# Side-chain replacements in a nanobody against phosphoribosylglycinamide formyltransferase 1

The target is phosphoribosylglycinamide formyltransferase 1 from Aspergillus.

Target sequence: MDAPIRLTVLISGNGSNLQTVIDQTAAGELSVNIVRVLSNRKDAFGLERARRADIPIHYHNLVRYKKQHPATPEGIQAAREEYDAELARLVLADSPEMVACLGFMHVLSPRFLEPLERAKVKIINLHPALPGAFNGAVCSLSSPCCILPDYVY

Starting nanobody, numbered sequentially: QVQLQESGGGLVQAGDSLRLSCAASGRTSRILMLGWFRQAPGKEREFVAGIMLIGSMIHYADFVKGRFTISRDNVKNTVYLQMNSLKPEDTAVYYCAAADDFGYLSDPEDYDYWGQGTQVTVSS

Folding the sequences together gives this model.
Amino acid sequence: MDAPIRLTVLISGNGSNLQTVIDQTAAGELSVNIVRVLSNRKDAFGLERARRADIPIHYHNLVRYKKQHPATPEGIQAAREEYDAELARLVLADSPEMVACLGFMHVLSPRFLEPLERAKVKIINLHPALPGAFNGAVCSLSSPCCILPDYVY
Amino acid sequence: QVQLQESGGGLVQAGDSLRLSCAASGRTSRILMLGWFRQAPGKEREFVAGIMLIGSMIHYADFVKGRFTISRDNVKNTVYLQMNSLKPEDTAVYYCAAADDFGYLSDPEDYDYWGQGTQVTVSS
Repeated sequence: MDAPIRLTVLISGNGSNLQTVIDQTAAGELSVNIVRVLSNRKDAFGLERARRADIPIHYHNLVRYKKQHPATPEGIQAAREEYDAELARLVLADSPEMVACLGFMHVLSPRFLEPLERAKVKIINLHPALPGAFNGAVCSLSSPCCILPDYVY
Repeated sequence: QVQLQESGGGLVQAGDSLRLSCAASGRTSRILMLGWFRQAPGKEREFVAGIMLIGSMIHYADFVKGRFTISRDNVKNTVYLQMNSLKPEDTAVYYCAAADDFGYLSDPEDYDYWGQGTQVTVSS
């Protein structure tokens, strides 16, 4: 039997899609091991869902990075890039095979995407679907679903 | 590594229903996407329906308009396409596809494994 796929999940909010994946794995419907749930928001209820399921969690605090830079467009960009670089390091420390963005509202930069591509870790952005409109997206340097401003899926 | 076998095709009249099955065998535990595509003579293969297994996220092509339903039986490693209210323009060879990686559900290039197809013919 192949080992379950090691999956890291990124969230920003309620985590209803995360809960679906937790339920799928518990029911044996999906051969996945969720190794950590990370959030860019401290108050994301999805962190509580992960905690209840005994999944390791982490809150990655952007405010700390913003305080280290001038309040200019260039300084804000530098803070976001440093944030993304450290997020990549945190994610890769768990040796995941894949990363799923499940309601993750932060736009990821090449500072996150490049290290994951080098490690051959796939990133998928699963956007909540409207009836008839949903299509999943794989995020990479060549597929910009996670790079564009305000892109959520 | 993964073999896919479609069944359930045939000749039906417009308005009829038909259920296609796709049995997966081999190393199926790592499959993450399942899809149905179709190809009419002289046309390109087009997306019909797909499942992104993480989150059980389902997508249908616009032409389906609620007439088709994709579903999956994890125990049997079988994916189904229930086709209702069939129209002559649904006439095609229907292919089951799977991937052990993520991609776009509607992009045939993102699927690693393909069945040989089953013919569906809808007469008026």

Every structure and binding outcome here is computed rather than measured.

## G55S and S106T

The binder's G55, in CDR2, hydrogen-bonds through its backbone to target Q24, while S106 in CDR3 has no lasting contact. Which should bind more tightly, this variant or the starting design, our current lead?

The lead, by a large predicted margin. The variant has no reliable pose, so neither replacement can be singled out.

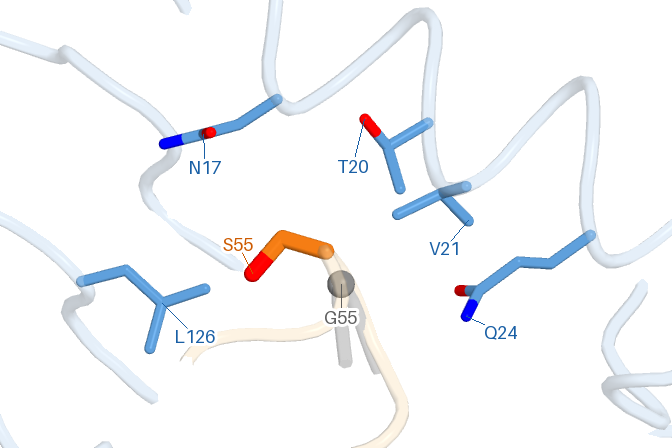
G55S near target V21 and Q24, with the old side chain gray, the new one orange and target residues blue. In every panel, a dashed line is a polar contact in that particular model; the discussion ignores those that don't recur across predictions.

## R30S and G103K

R30 in CDR1 lies against target D2 and I5, hydrogen-bonds to A3's backbone and forms a salt bridge with E97. G103 in CDR3 grazes target G136 and V138. Are these replacements deleterious?

Yes, severely, the prediction says, and the placement becomes uncertain. Serine cannot supply arginine's reach or charge, though the added lysine may also matter.

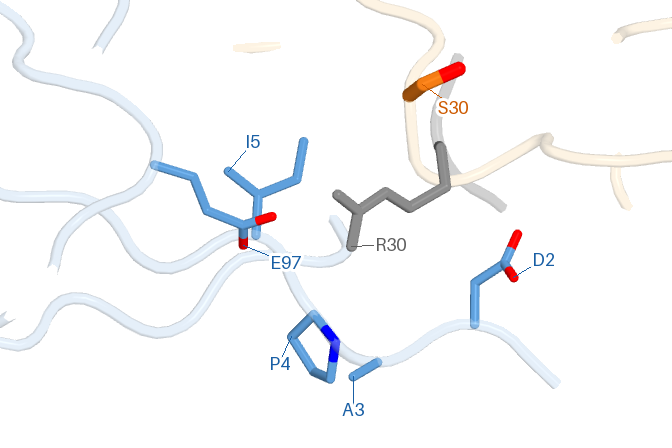
R30S near target D2, I5 and E97.

## S29I and S106L

S29 in CDR1 brushes target D2 and S31, and S106 has no stable partner. Will these greasier replacements let the binder engage more strongly?

No, less strongly, as modelled. No dependable pose emerges, and the sparse original contacts do not explain the loss.

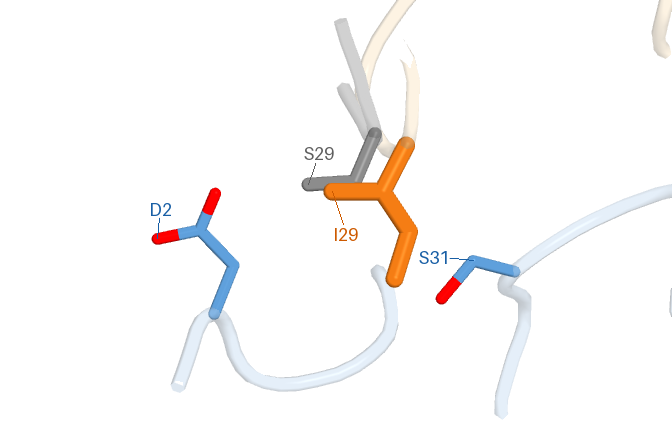
S29I beside target D2 and S31.

## R30I and L53Y

R30 pairs with target E97, and L53 in CDR2 makes a backbone hydrogen bond to target Q24. Does replacing both make a better or a worse binder?

A much worse one is predicted, without a settled pose. Isoleucine cannot form the salt bridge, a plausible cost, but tyrosine's share is unknown.

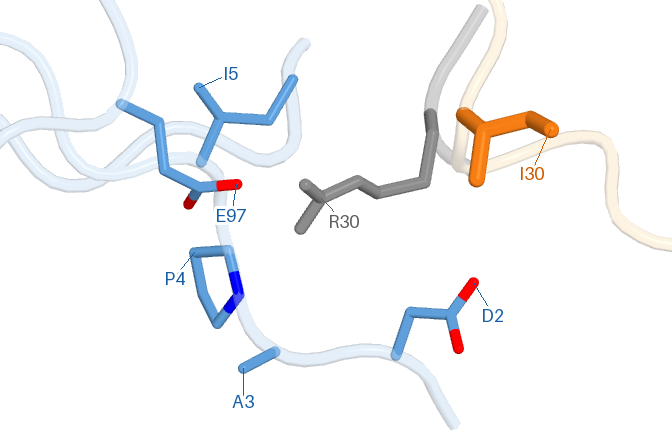
R30I near target D2, I5 and E97, with the variant laid onto the earlier design's pose.

## L53R and I54L

Next to L53 and its bond to target Q24, I54 rests against target L30 and L126. Do these replacements weaken or strengthen the grip?

They greatly weaken the predicted grip, leaving the pose unresolved. Leucine's different branching may fit this hydrophobic patch poorly, or the new charge may be unwelcome.

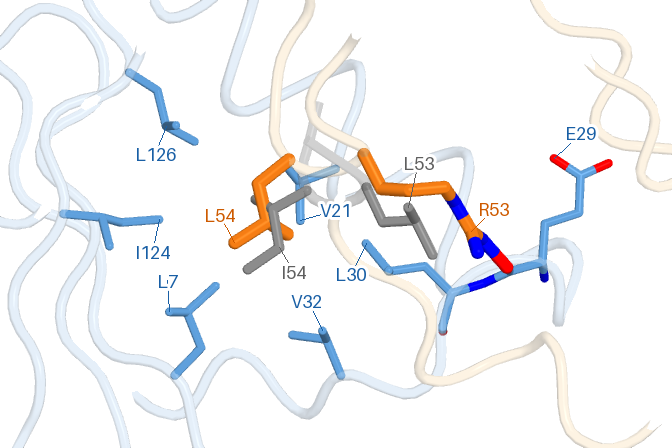
I54L and L53R near target L30, V32 and L126.

## R30L and F102L

R30 reaches target D2, A3, I5 and E97, while F102 in CDR3 leans on target M98 and I124. Is the binder worse with leucine at both?

Yes, it is expected to bind far worse, and no trustworthy pose appears. Losing arginine's polar bonds is again a suspect, though F102L could contribute.

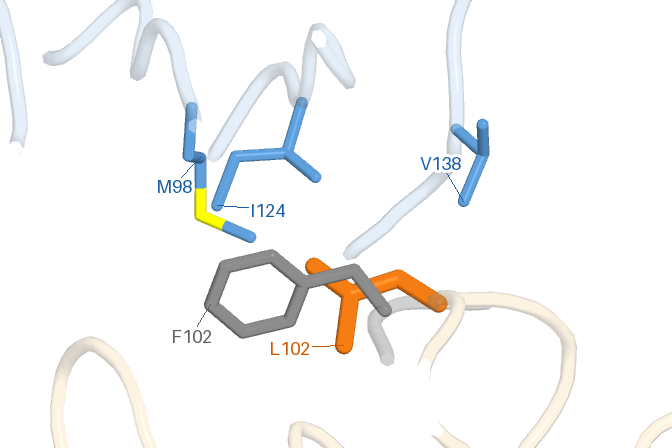
F102L near target M98, I124 and V138.

## L53A and F102Y

L53 bonds to target Q24 through its backbone, and F102 touches target M98 and I124. Which binds more tightly, this variant or the current lead?

The lead is heavily favored in the prediction, and the variant cannot be placed reliably. Alanine might give CDR2 less support, or tyrosine's hydroxyl might sit badly against hydrophobic residues.

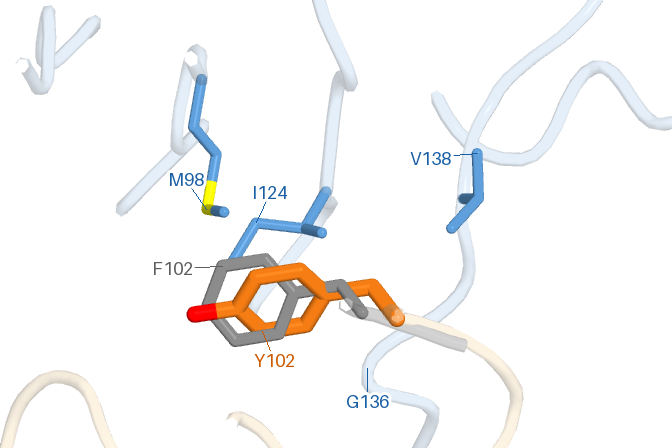
F102Y near target M98, I124 and G136.

## R30F and Y104T

R30 supplies the salt bridge to target E97, and Y104 in CDR3 rests on target A137. Is this pair deleterious?

Yes, the computed loss is large and the pose uncertain. All four variants lacking R30 have fared badly, suggesting that its charge and hydrogen bonding matter, although each carries a second replacement.

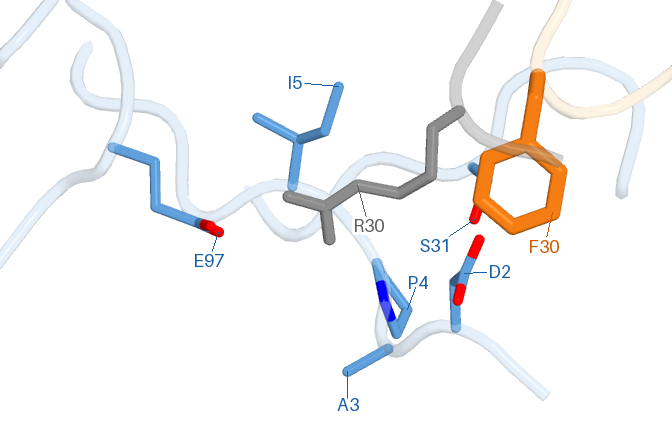
R30F near target D2, I5 and E97.

## R27H and S106D

R27 in CDR1 forms a salt bridge with target D2, while S106 makes no regular contact. Will this variant engage more strongly?

No, weaker binding is predicted, with no clear pose. Histidine, shorter and mostly neutral, probably pairs less well with D2, though the aspartate's effect cannot be separated.

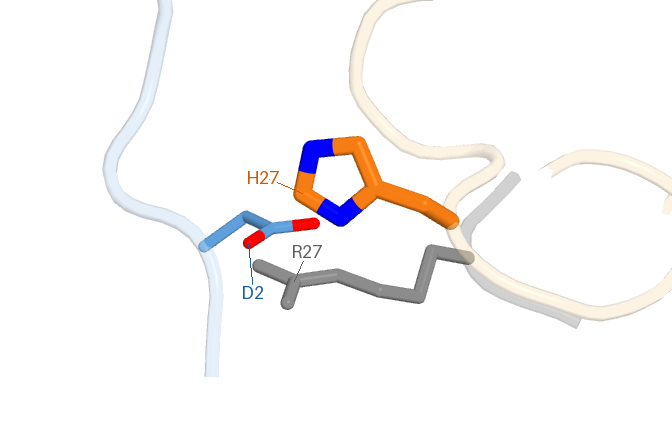
R27H beside target D2.

## H59Y and Y104T

H59 in CDR2 lies against target F134, and Y104 against target A137. Does this pair make a better or a worse binder?

Neither: predicted binding stays comparable, and the lead is kept. Y59 meets target N135, T104 skims G136, and the binder's M57 loses F134. This target loop seems to accept different partners, which also points toward R30F as the trouble in the earlier Y104T pairing.

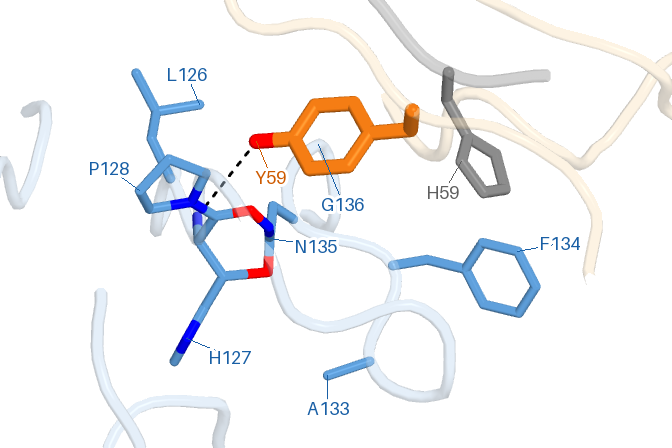
H59Y near target F134 and N135.

## M52F and L53E

M52 in CDR2 contacts target I124, beside L53 and its bond to target Q24. Do these replacements weaken or strengthen the grip?

They weaken it sharply in the model, which finds no convincing pose. A rigid ring may fit where methionine sat only with difficulty. Every variant replacing L53 has also lost ground, though never with that change alone.

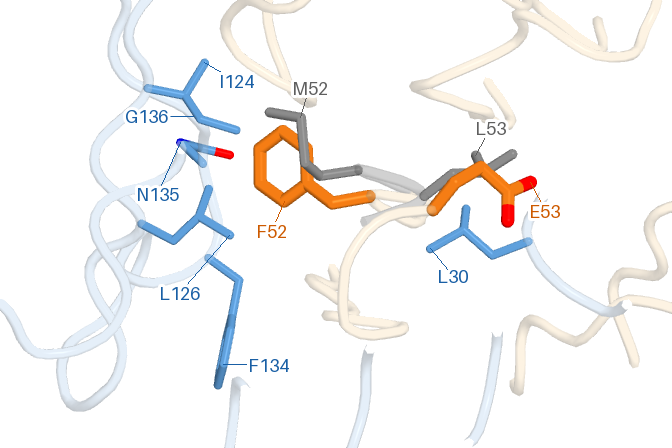
M52F and L53E near target L30, I124 and L126.

## S29L and G55L

S29 lightly touches target D2 and S31, and G55 offers only its backbone bond to target Q24. Is the binder worse with two leucines here?

No, it is predicted to bind better, and it becomes the current lead. L55 keeps the Q24 bond and nestles against target N17, T20, V21, L126 and P128. L29 presses against D2 and S31 and adds a backbone hydrogen bond to D2. The binder's R27 trades its D2 salt bridge for contact and a hydrogen bond with target M1, while H59 shifts from target F134 to G132.

Leucine at 55 probably fills a partly hydrophobic space that glycine or serine cannot. At 29 it may fit better than isoleucine, which branches nearer the backbone. The credit cannot be divided.

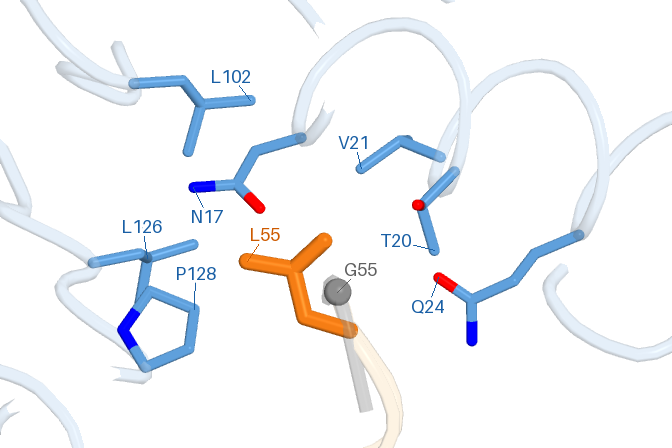
G55L among target N17, T20, V21, L126 and P128.

## T28S and S56V

In the new lead, T28 in CDR1 makes a backbone hydrogen bond to target D2, and S56 in CDR2 hydrogen-bonds to target Q24. Which binds more tightly, variant or lead?

The lead, by prediction. V56, lacking a hydroxyl, only grazes Q24, and S28 has no lasting contact. The binder's R27 lets go of target M1 and L29 loses its bond to D2. These losses likely outweigh a new contact between binder L105 and target F134.

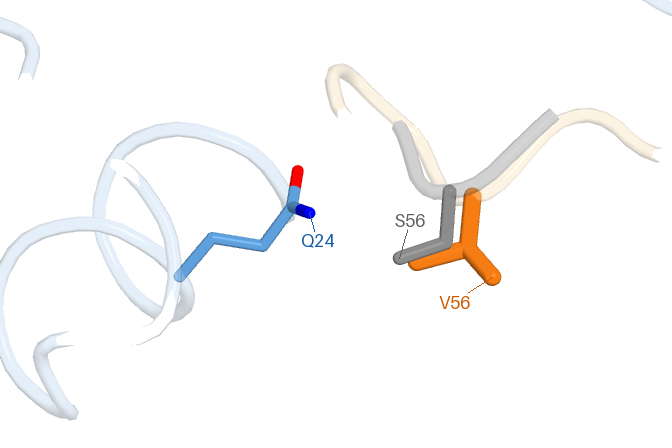
S56V beside target Q24.

## F102S and Y111W

F102 now touches target M98, I124 and L126, while Y111 in CDR3 has no steady partner. Are these replacements deleterious?

No, they are predicted to be advantageous, and this variant takes the lead. S102 keeps the I124 contact and hydrogen-bonds to the backbone of target G136. The binder's M57 gains target L126, while R27 loses its hydrogen bond to M1.

A small polar side chain may suit this spot by bonding to the nearby loop, which leucine cannot do and tyrosine may be too long for. W111 makes no consistent contact but could help indirectly.

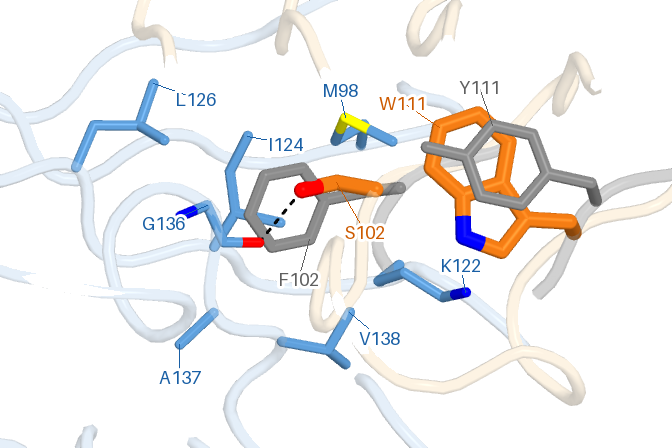
F102S and Y111W, shown with target M98, I124 and G136.

## T28I and G103N

T28 now only brushes target D2, and G103 skims target G136 and V138. Will larger side chains engage more strongly?

No, the modelled binding is weaker, so the lead stands. I28 has no stable contact, and N103 only grazes target K122. Glycine's flexibility may help this loop, as the lysine variant also hinted, but such faint contacts explain little.

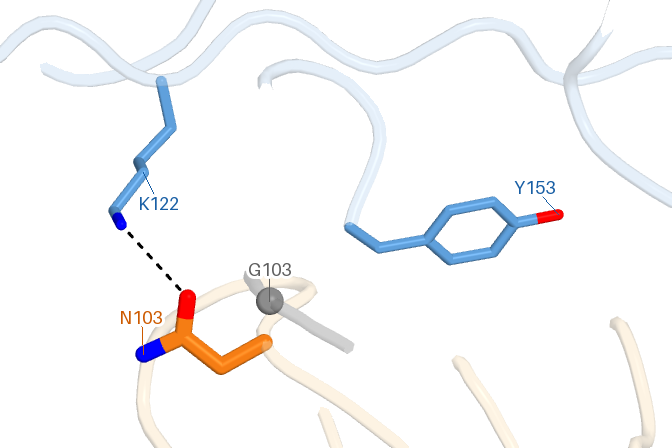
G103N near target K122 and Y153, with the old binder laid onto the new pose.

## What this target wants from a binder

The best design carries S29L, G55L, F102S and Y111W. It is predicted to bind far better than the start, with moderate confidence in its interface.

Final sequence: QVQLQESGGGLVQAGDSLRLSCAASGRTLRILMLGWFRQAPGKEREFVAGIMLILSMIHYADFVKGRFTISRDNVKNTVYLQMNSLKPEDTAVYYCAAADDSGYLSDPEDWDYWGQGTQVTVSS

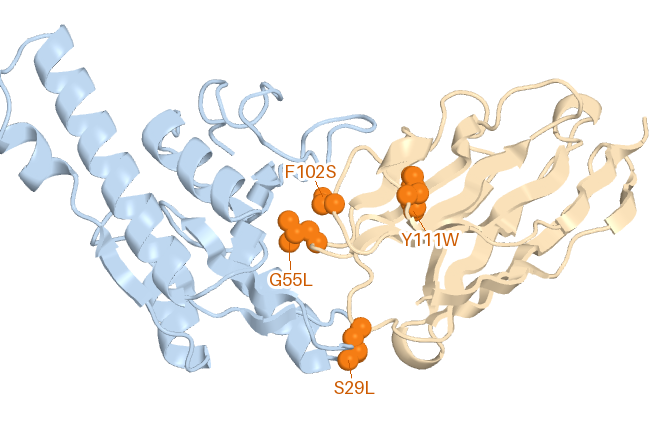
The final complex, with the target pale blue, the binder pale orange and side chains that differ from the start as orange spheres.

In CDR1, the predictions favor leucine at 29 against target D2 and S31, arginine at 30 bonding to A3 and E97, and hydrophobic L32 against I5 and M98. In CDR2, they favor I54 against target L30 and L126, leucine at 55 beside V21, L126 and P128, and a hydroxyl at 56 for Q24. In CDR3, they favor serine at 102 bonding to target G136, alongside the untested salt bridge from binder D101 to target K122. Binder positions 59 and 104 appear more forgiving.

The predictions discourage removing R30, replacing L53 or T28, putting valine at 56 and enlarging G103. Because all replacements came in pairs, each single-position preference remains an inference.